Biochemist: The target is hypoxanthine phosphoribosyltransferase from bacteria, and the binder is a 75-residue minibinder.
Target sequence: MAPKPPKKVLFTQAQIAQRLDAMAAQILKDYKGKRLLCLVVLRGGFFFAADLIRRIASLDPELDFVRLTSYVGARSGRAPVFRGQLPSCSGYDVLVIEDLVDTGTTLSTLDQAIRAQGPNSLRYAVAVDKKARRQVEFTADYIAFDLERDVFLVGYGMDHEGKFRTLPDIREAAQ
Starting binder sequence: MPPLTPAARAVAQIEQIYDDAERRGIPVSDPRVLAAQDRVLAANGLPPQDPEDRELARYVPDFYRVLMRKWLENQ

Structural biologist: Everything we discuss, structures and binding outcomes alike, is computed; nothing here has been measured.

Biochemist: Take methionine in place of Leu67. That leucine sits on the binder's helix 4 and packs against the target's Leu42, Phe46 and Phe65. Is the change likely to hurt the interaction?

Structural biologist: No, it is predicted to help, so Met67 is carried forward into the incumbent. The new side chain touches the same three target residues. Methionine is unbranched and more flexible than leucine, so it may settle better among those greasy neighbours, though the contacts alone don't show it.

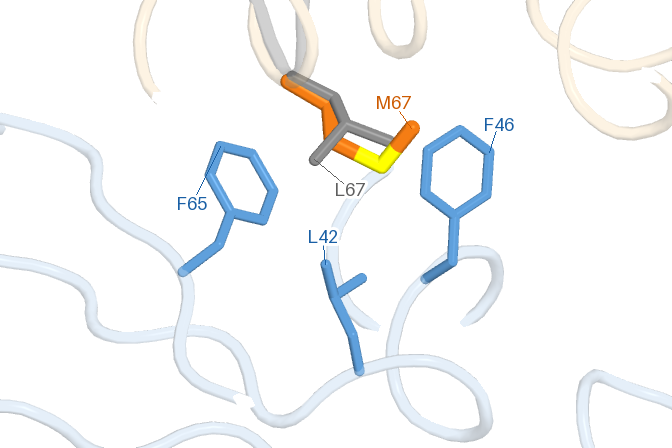
Binder methionine in place of Leu67 (old side chain gray, new one orange) with the target's Leu42, Phe46 and Phe65 in blue. Here and below, any dashes link polar atoms that lie close in one sampled model; the text goes by what most predictions agree on, which may be fewer bonds.

Biochemist: Next, two changes together: glutamine in place of Glu52 and leucine in place of Asn74. Glu52, on helix 3, forms salt bridges with the target's Arg43 and Arg165. Asn74, near the end of helix 4, only grazes the target's Asp64 and Gln85. Would the pair bind any differently from the incumbent?

Structural biologist: Yes, far more weakly, by prediction, so the incumbent stays. Gln52 still reaches both target arginines, now through hydrogen bonds, while Leu74 has only a marginal touch on Gln85. Losing a negative charge facing two arginines could cost something, as could a greasy residue at the helix end. This round can't separate them.

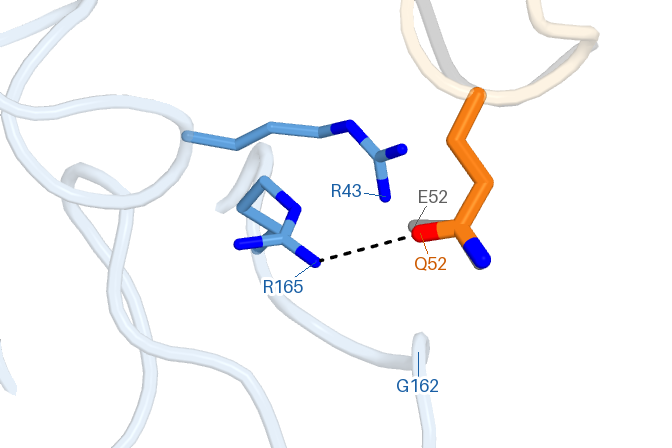
Binder glutamine in place of Glu52, with the target's Arg43, Gly162 and Arg165.

Biochemist: Now asparagine in place of Val60, in the loop between helices 3 and 4. The valine packs on the target's Phe46 and Phe47. Does this compromise binding relative to the incumbent?

Structural biologist: No, it is predicted to match it, and the incumbent is kept. Asn60 still lies against Phe46 but trades Phe47 for Ala50. Nearby, the binder's Glu55 picks up a salt bridge with the target's Arg165, while Tyr59 loses its contact with Thr166. Those gains and losses may roughly cancel.

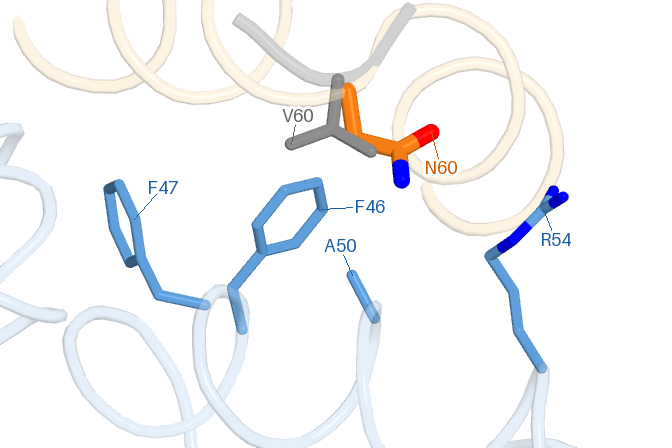
Binder asparagine in place of Val60, with the target's Phe46, Phe47, Ala50 and Arg54.

Biochemist: Another pair: isoleucine in place of Leu56 and glutamate in place of Lys70. Leu56, on helix 3, packs on the target's Phe46 and Phe47; Lys70, on helix 4, lies along Phe65. If adopted, would they be worth keeping?

Structural biologist: No, predicted binding drops sharply, and the incumbent stands. The model can't settle on a reliable pose, so there are no new contacts to read. One plausible problem is charge: Glu70 would sit near the target's Glu62 and Asp64, where like charges repel. The isoleucine may contribute too.

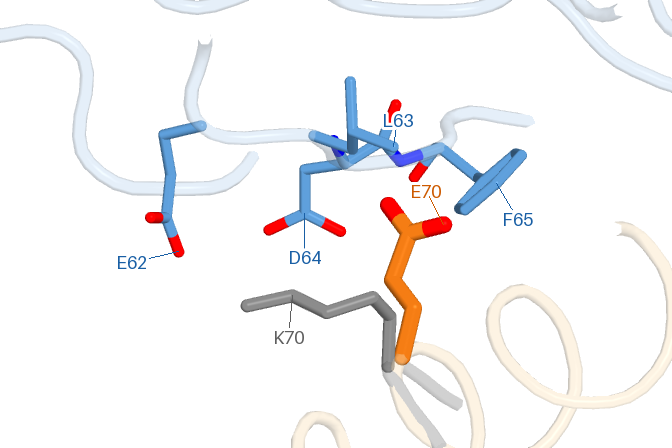
Binder glutamate in place of Lys70, laid onto the earlier design's pose, with the target's Glu62, Leu63, Asp64 and Phe65.

Biochemist: Try tryptophan in place of Leu56 along with serine in place of Val60. Both original residues pack on the target's Phe46 and Phe47. Would this variant hurt the binder's grip?

Structural biologist: Yes, the grip is expected to weaken greatly, and the incumbent is unchanged. Again no trustworthy pose emerges. Since asparagine was tolerated at position 60, a polar residue there isn't ruinous in itself. That points suspicion at the much bulkier Trp56, without proving it.

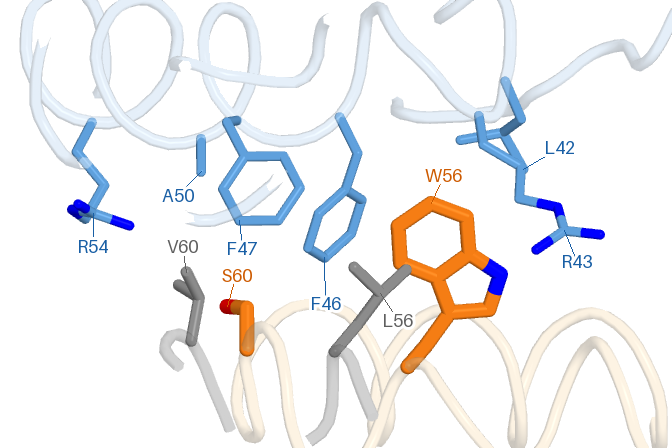
Binder tryptophan in place of Leu56 and serine in place of Val60, with the target's Leu42, Arg43, Phe46, Phe47, Ala50 and Arg54.

Biochemist: What about arginine in place of both Leu56 and Tyr59? On helix 3, Leu56 touches the target's Phe46 and Phe47, while Tyr59 packs on Phe47 and Thr166. Does that give the target a stronger partner than the incumbent?

Structural biologist: No, a much weaker one, according to the predictions, so neither change is kept. The binding pose is lost. Two positive charges replace side chains that covered greasy surface, close to the target's own Arg43, Arg67 and Arg165. Repulsion and lost packing are both likely, but the two positions can't be judged separately.

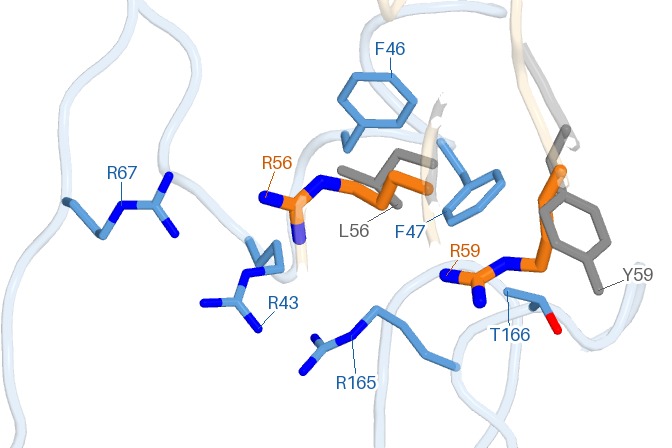
Binder arginine in place of Leu56 and Tyr59, laid onto the earlier design's pose, with the target's Arg43, Phe46, Phe47, Arg67, Arg165 and Thr166.

Biochemist: Consider glutamate in place of Asp53 with valine in place of Met67. Asp53, on helix 3, forms salt bridges with the target's Arg43 and Arg67. Met67 packs on Leu42, Phe46 and Phe65. Is this likely to hurt the interaction?

Structural biologist: Yes, badly, in the predictions, and the incumbent remains. There is no dependable pose to inspect. Glu53 keeps the negative charge but is longer, which may upset the pairing with two arginines; Val67 is shorter than methionine and would fill less space. Either could be responsible.

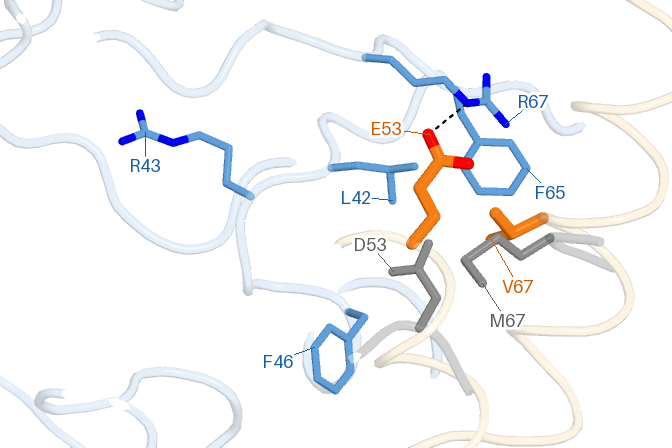
Binder valine in place of Met67 and glutamate in place of Asp53, with the target's Leu42, Arg43, Phe46, Phe65 and Arg67.

Biochemist: Now methionine in place of Phe63 on helix 4. The phenylalanine packs on the target's Phe46, Ala49, Ala50, Ile53 and Phe65. Would the binder bind any differently from the incumbent?

Structural biologist: Yes, more weakly, by prediction, so Phe63 stays. Met63 keeps most of the contacts, exchanging Ile53 for Leu63, and the binder's Val60 gains a touch on Ala50. Losing the aromatic ring may matter against this background, but the contact list doesn't really explain the drop.

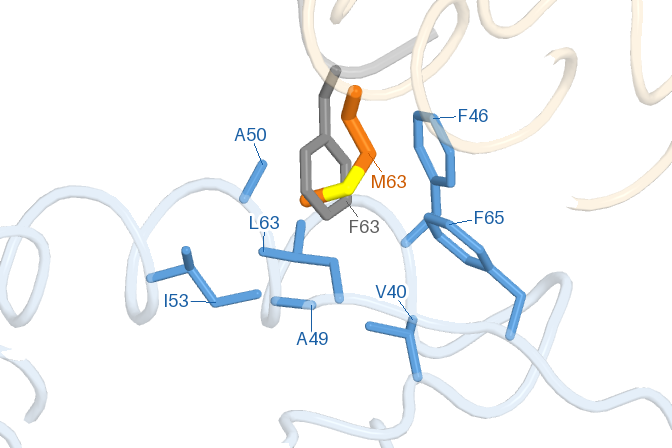
Binder methionine in place of Phe63, with the target's Val40, Phe46, Ala49, Ala50, Ile53, Leu63 and Phe65.

Biochemist: Move to helix 1: lysine in place of Val11. The valine makes no steady contact with the target. Does the change compromise binding?

Structural biologist: No, it is predicted to match the incumbent, which is kept as it was. Lys11 makes no steady contact either. With both residues away from the interface, a near-neutral result is unsurprising.

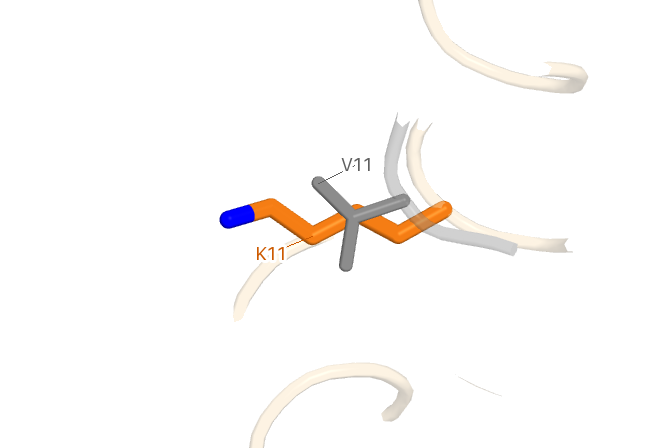
Binder lysine in place of Val11, with no target residue close enough to be drawn.

Biochemist: Here is a pair of changes we've met apart: glutamine in place of Glu52 and asparagine in place of Val60. In the incumbent, Glu52 has its salt bridges to the target's Arg43 and Arg165, and Val60 packs on Phe46 and Phe47. Would they be worth keeping?

Structural biologist: Yes, predicted binding improves, and both are carried forward. Gln52 hydrogen-bonds to the same two arginines, and Asn60 now packs on Ala50. The binder's Glu55 gains a salt bridge with Arg165, and Tyr59 a hydrogen bond to Asp51. Asn60 alone was neutral, so Gln52 probably matters, perhaps only in this combination. It also makes Leu74 a likelier culprit in the earlier failure.

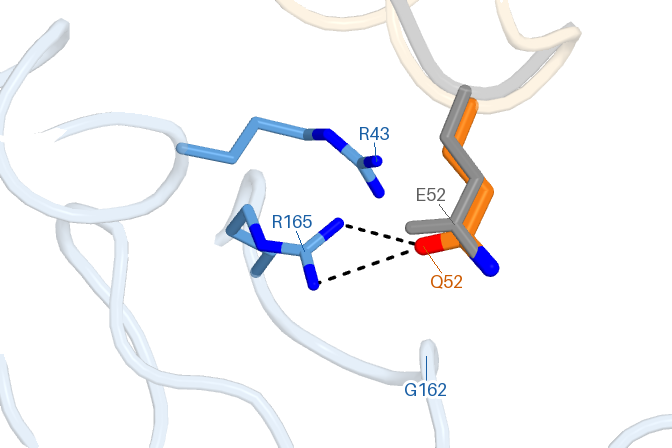
Binder glutamine in place of Glu52, with the target's Arg43, Gly162 and Arg165.

Biochemist: Against that incumbent, put valine in place of Tyr59 and arginine in place of Lys70. Tyr59 packs on the target's Phe47, Ala50 and Asp51 and hydrogen-bonds to Asp51; Lys70 packs on Phe65. Would the variant hurt the binder's grip?

Structural biologist: Yes, predicted binding weakens, and the incumbent stays. Val59 touches Phe47 and Thr166 but cannot make the side-chain hydrogen bond to Asp51. Arg70 keeps Phe65 and forms a salt bridge with Asp64, so the loss more likely comes from position 59. That remains an inference, as the changes came together.

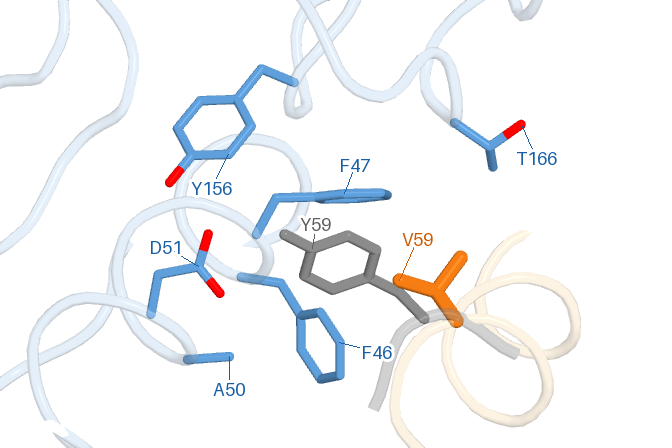
Binder valine in place of Tyr59, with the target's Phe46, Phe47, Ala50, Asp51, Tyr156 and Thr166.

Biochemist: Consider leucine in place of Met67, restoring the starting residue. The methionine packs on the target's Leu42, Phe46 and Phe65. Is the result a stronger partner than the incumbent?

Structural biologist: No, a weaker one, by prediction, so Met67 remains. Leu67 touches the same three residues, and the binder's Tyr59 loses its packing on Asp51. This agrees with the first round: flexible methionine seems to suit the spot better, though the direct contacts barely distinguish the two.

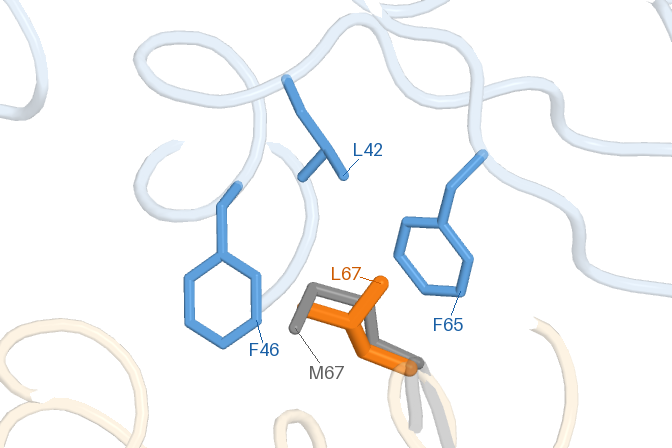
Binder leucine in place of Met67, with the target's Leu42, Phe46 and Phe65.

Biochemist: Now combine that leucine in place of Met67 with methionine in place of Phe63. Phe63 packs on the target's Phe46, Ala49, Ala50, Ile53, Leu63 and Phe65, and Met67 on Leu42, Phe46 and Phe65. Is the interaction likely to suffer?

Structural biologist: No, it is predicted to stay about the same, and the incumbent is retained. Met63 gains Val40 but gives up Ile53 and Leu63; Leu67 loses Phe46. Since Leu67 alone was costly, Met63 seems to offset it here. The contacts don't say how.

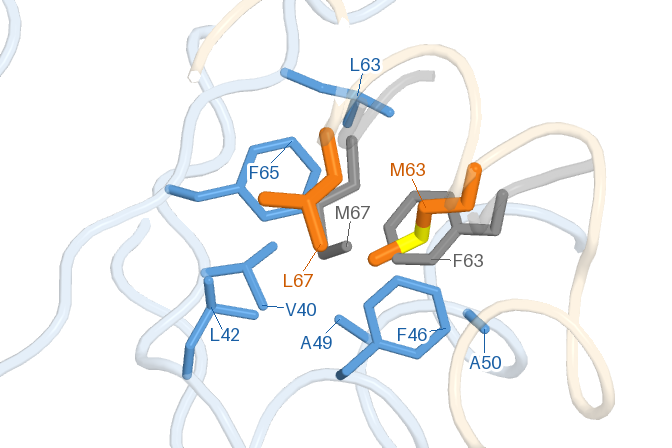
Binder methionine in place of Phe63 and leucine in place of Met67, with the target's Val40, Leu42, Phe46, Ala49, Ala50, Leu63 and Phe65.

Biochemist: Keep Met67, then, and pair lysine in place of Val11 with methionine in place of Phe63. Val11 makes no steady target contact; Phe63 has the packing just described. Would binding differ from the incumbent?

Structural biologist: Yes, it is predicted to be stronger, and both changes are carried forward. Lys11 still touches nothing steadily. Met63 packs on Val40, Phe46, Ala49, Ala50 and Phe65, and the binder's Lys70 gains contact with Asp64. Met63 is the likelier source, given Lys11's earlier neutrality. Yet the same methionine looked harmful before Gln52 and Asn60 arrived, so its value appears to depend on its surroundings.

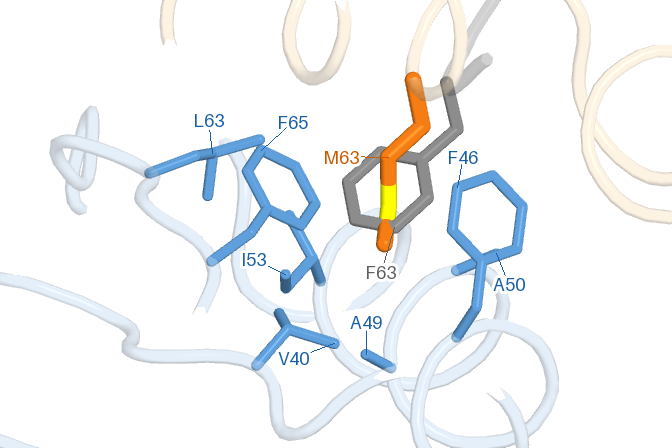
Binder methionine in place of Phe63, with the target's Val40, Phe46, Ala49, Ala50, Ile53, Leu63 and Phe65.

Biochemist: Next, isoleucine in place of Leu56 and lysine in place of Met63. Leu56 packs on the target's Arg43, Phe46 and Phe47; Met63 packs on Val40, Phe46, Ala49, Ala50 and Phe65. Does this compromise binding?

Structural biologist: Yes, severely, in the predictions, and the incumbent holds. No reliable pose survives. Lys63 would bring a charge into a greasy pocket, a probable penalty, but Ile56 is also present and can't be cleared.

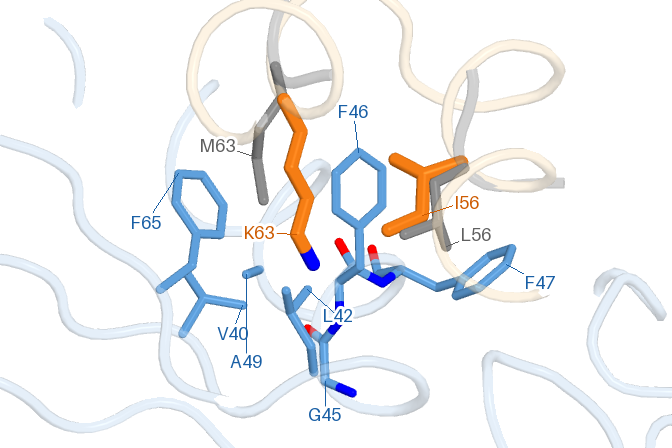
Binder lysine in place of Met63 and isoleucine in place of Leu56, laid onto the earlier design's pose, with the target's Val40, Leu42, Gly45, Phe46, Phe47, Ala49 and Phe65.

Biochemist: Try asparagine in place of Gln52 and glutamine in place of Asn60. Gln52 hydrogen-bonds to the target's Arg43 and Arg165; Asn60 packs on Phe46 and Ala50. Would these be worth keeping?

Structural biologist: No, binding is predicted to decline, so the incumbent stays. Asn52 still packs on Arg43 but loses both hydrogen bonds, plausibly because its side chain is shorter. Gln60 keeps its partners' contacts, and the binder's Glu55 adds packing on Arg165. Position 52 looks the likelier cause, though the pair isn't separated.

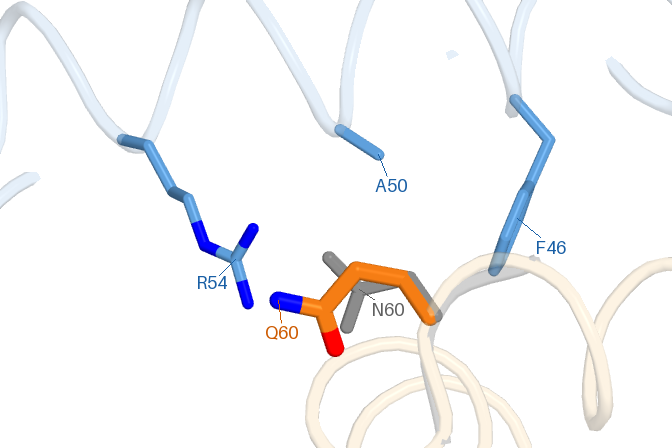
Binder glutamine in place of Asn60, with the target's Phe46, Ala50 and Arg54.

Biochemist: Which design is the overall best, then?

Structural biologist: The incumbent carrying Lys11, Gln52, Asn60, Met63 and Met67, predicted to bind far better than the start.
Final binder sequence: MPPLTPAARAKAQIEQIYDDAERRGIPVSDPRVLAAQDRVLAANGLPPQDPQDRELARYNPDMYRVMMRKWLENQ

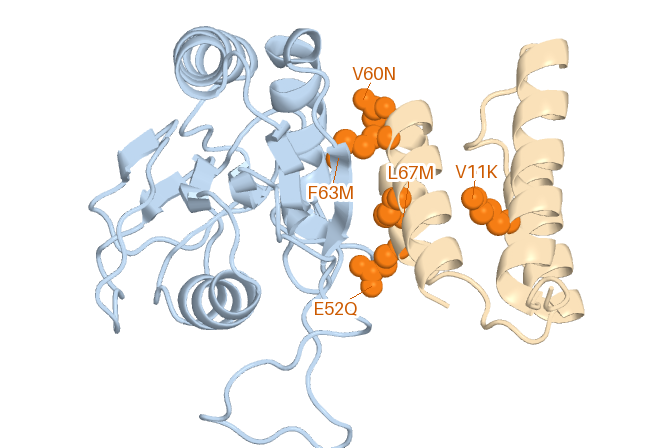
The whole final complex, target pale blue and binder pale orange, with the side chains that differ from the start as orange spheres.

Biochemist: What does this target want from a binder?

Structural biologist: The predictions favor a greasy core flanked by charged and polar contacts. At the core, Leu56 meets the target's Phe46 and Phe47; isoleucine, tryptophan and arginine all accompanied steep losses there, though always with a second change. Position 67 favors methionine over leucine, against Leu42 and Phe65. Position 63 needs a greasy side chain, with methionine or phenylalanine preferred according to the surroundings. Val66 also packs on Leu63 and Phe65, but was never varied.

Around the core, the target's Arg43, Arg67 and Arg165 favor acidic or hydrogen-bonding partners: Asp50, Asp53, Glu55 and Gln52, the last long enough to reach two arginines. Tyr59 offers both packing and a hydrogen bond to Asp51. Position 60 tolerates valine or asparagine, with asparagine part of the better combination. Lys70 suits the acidic patch of Glu62 and Asp64 while lying along Phe65.

What the predictions advise against is positive charge facing the arginines, negative charge near the acidic patch, and any charge buried among the phenylalanines. Those warnings come from paired changes, so they are strong suspicions rather than isolated effects.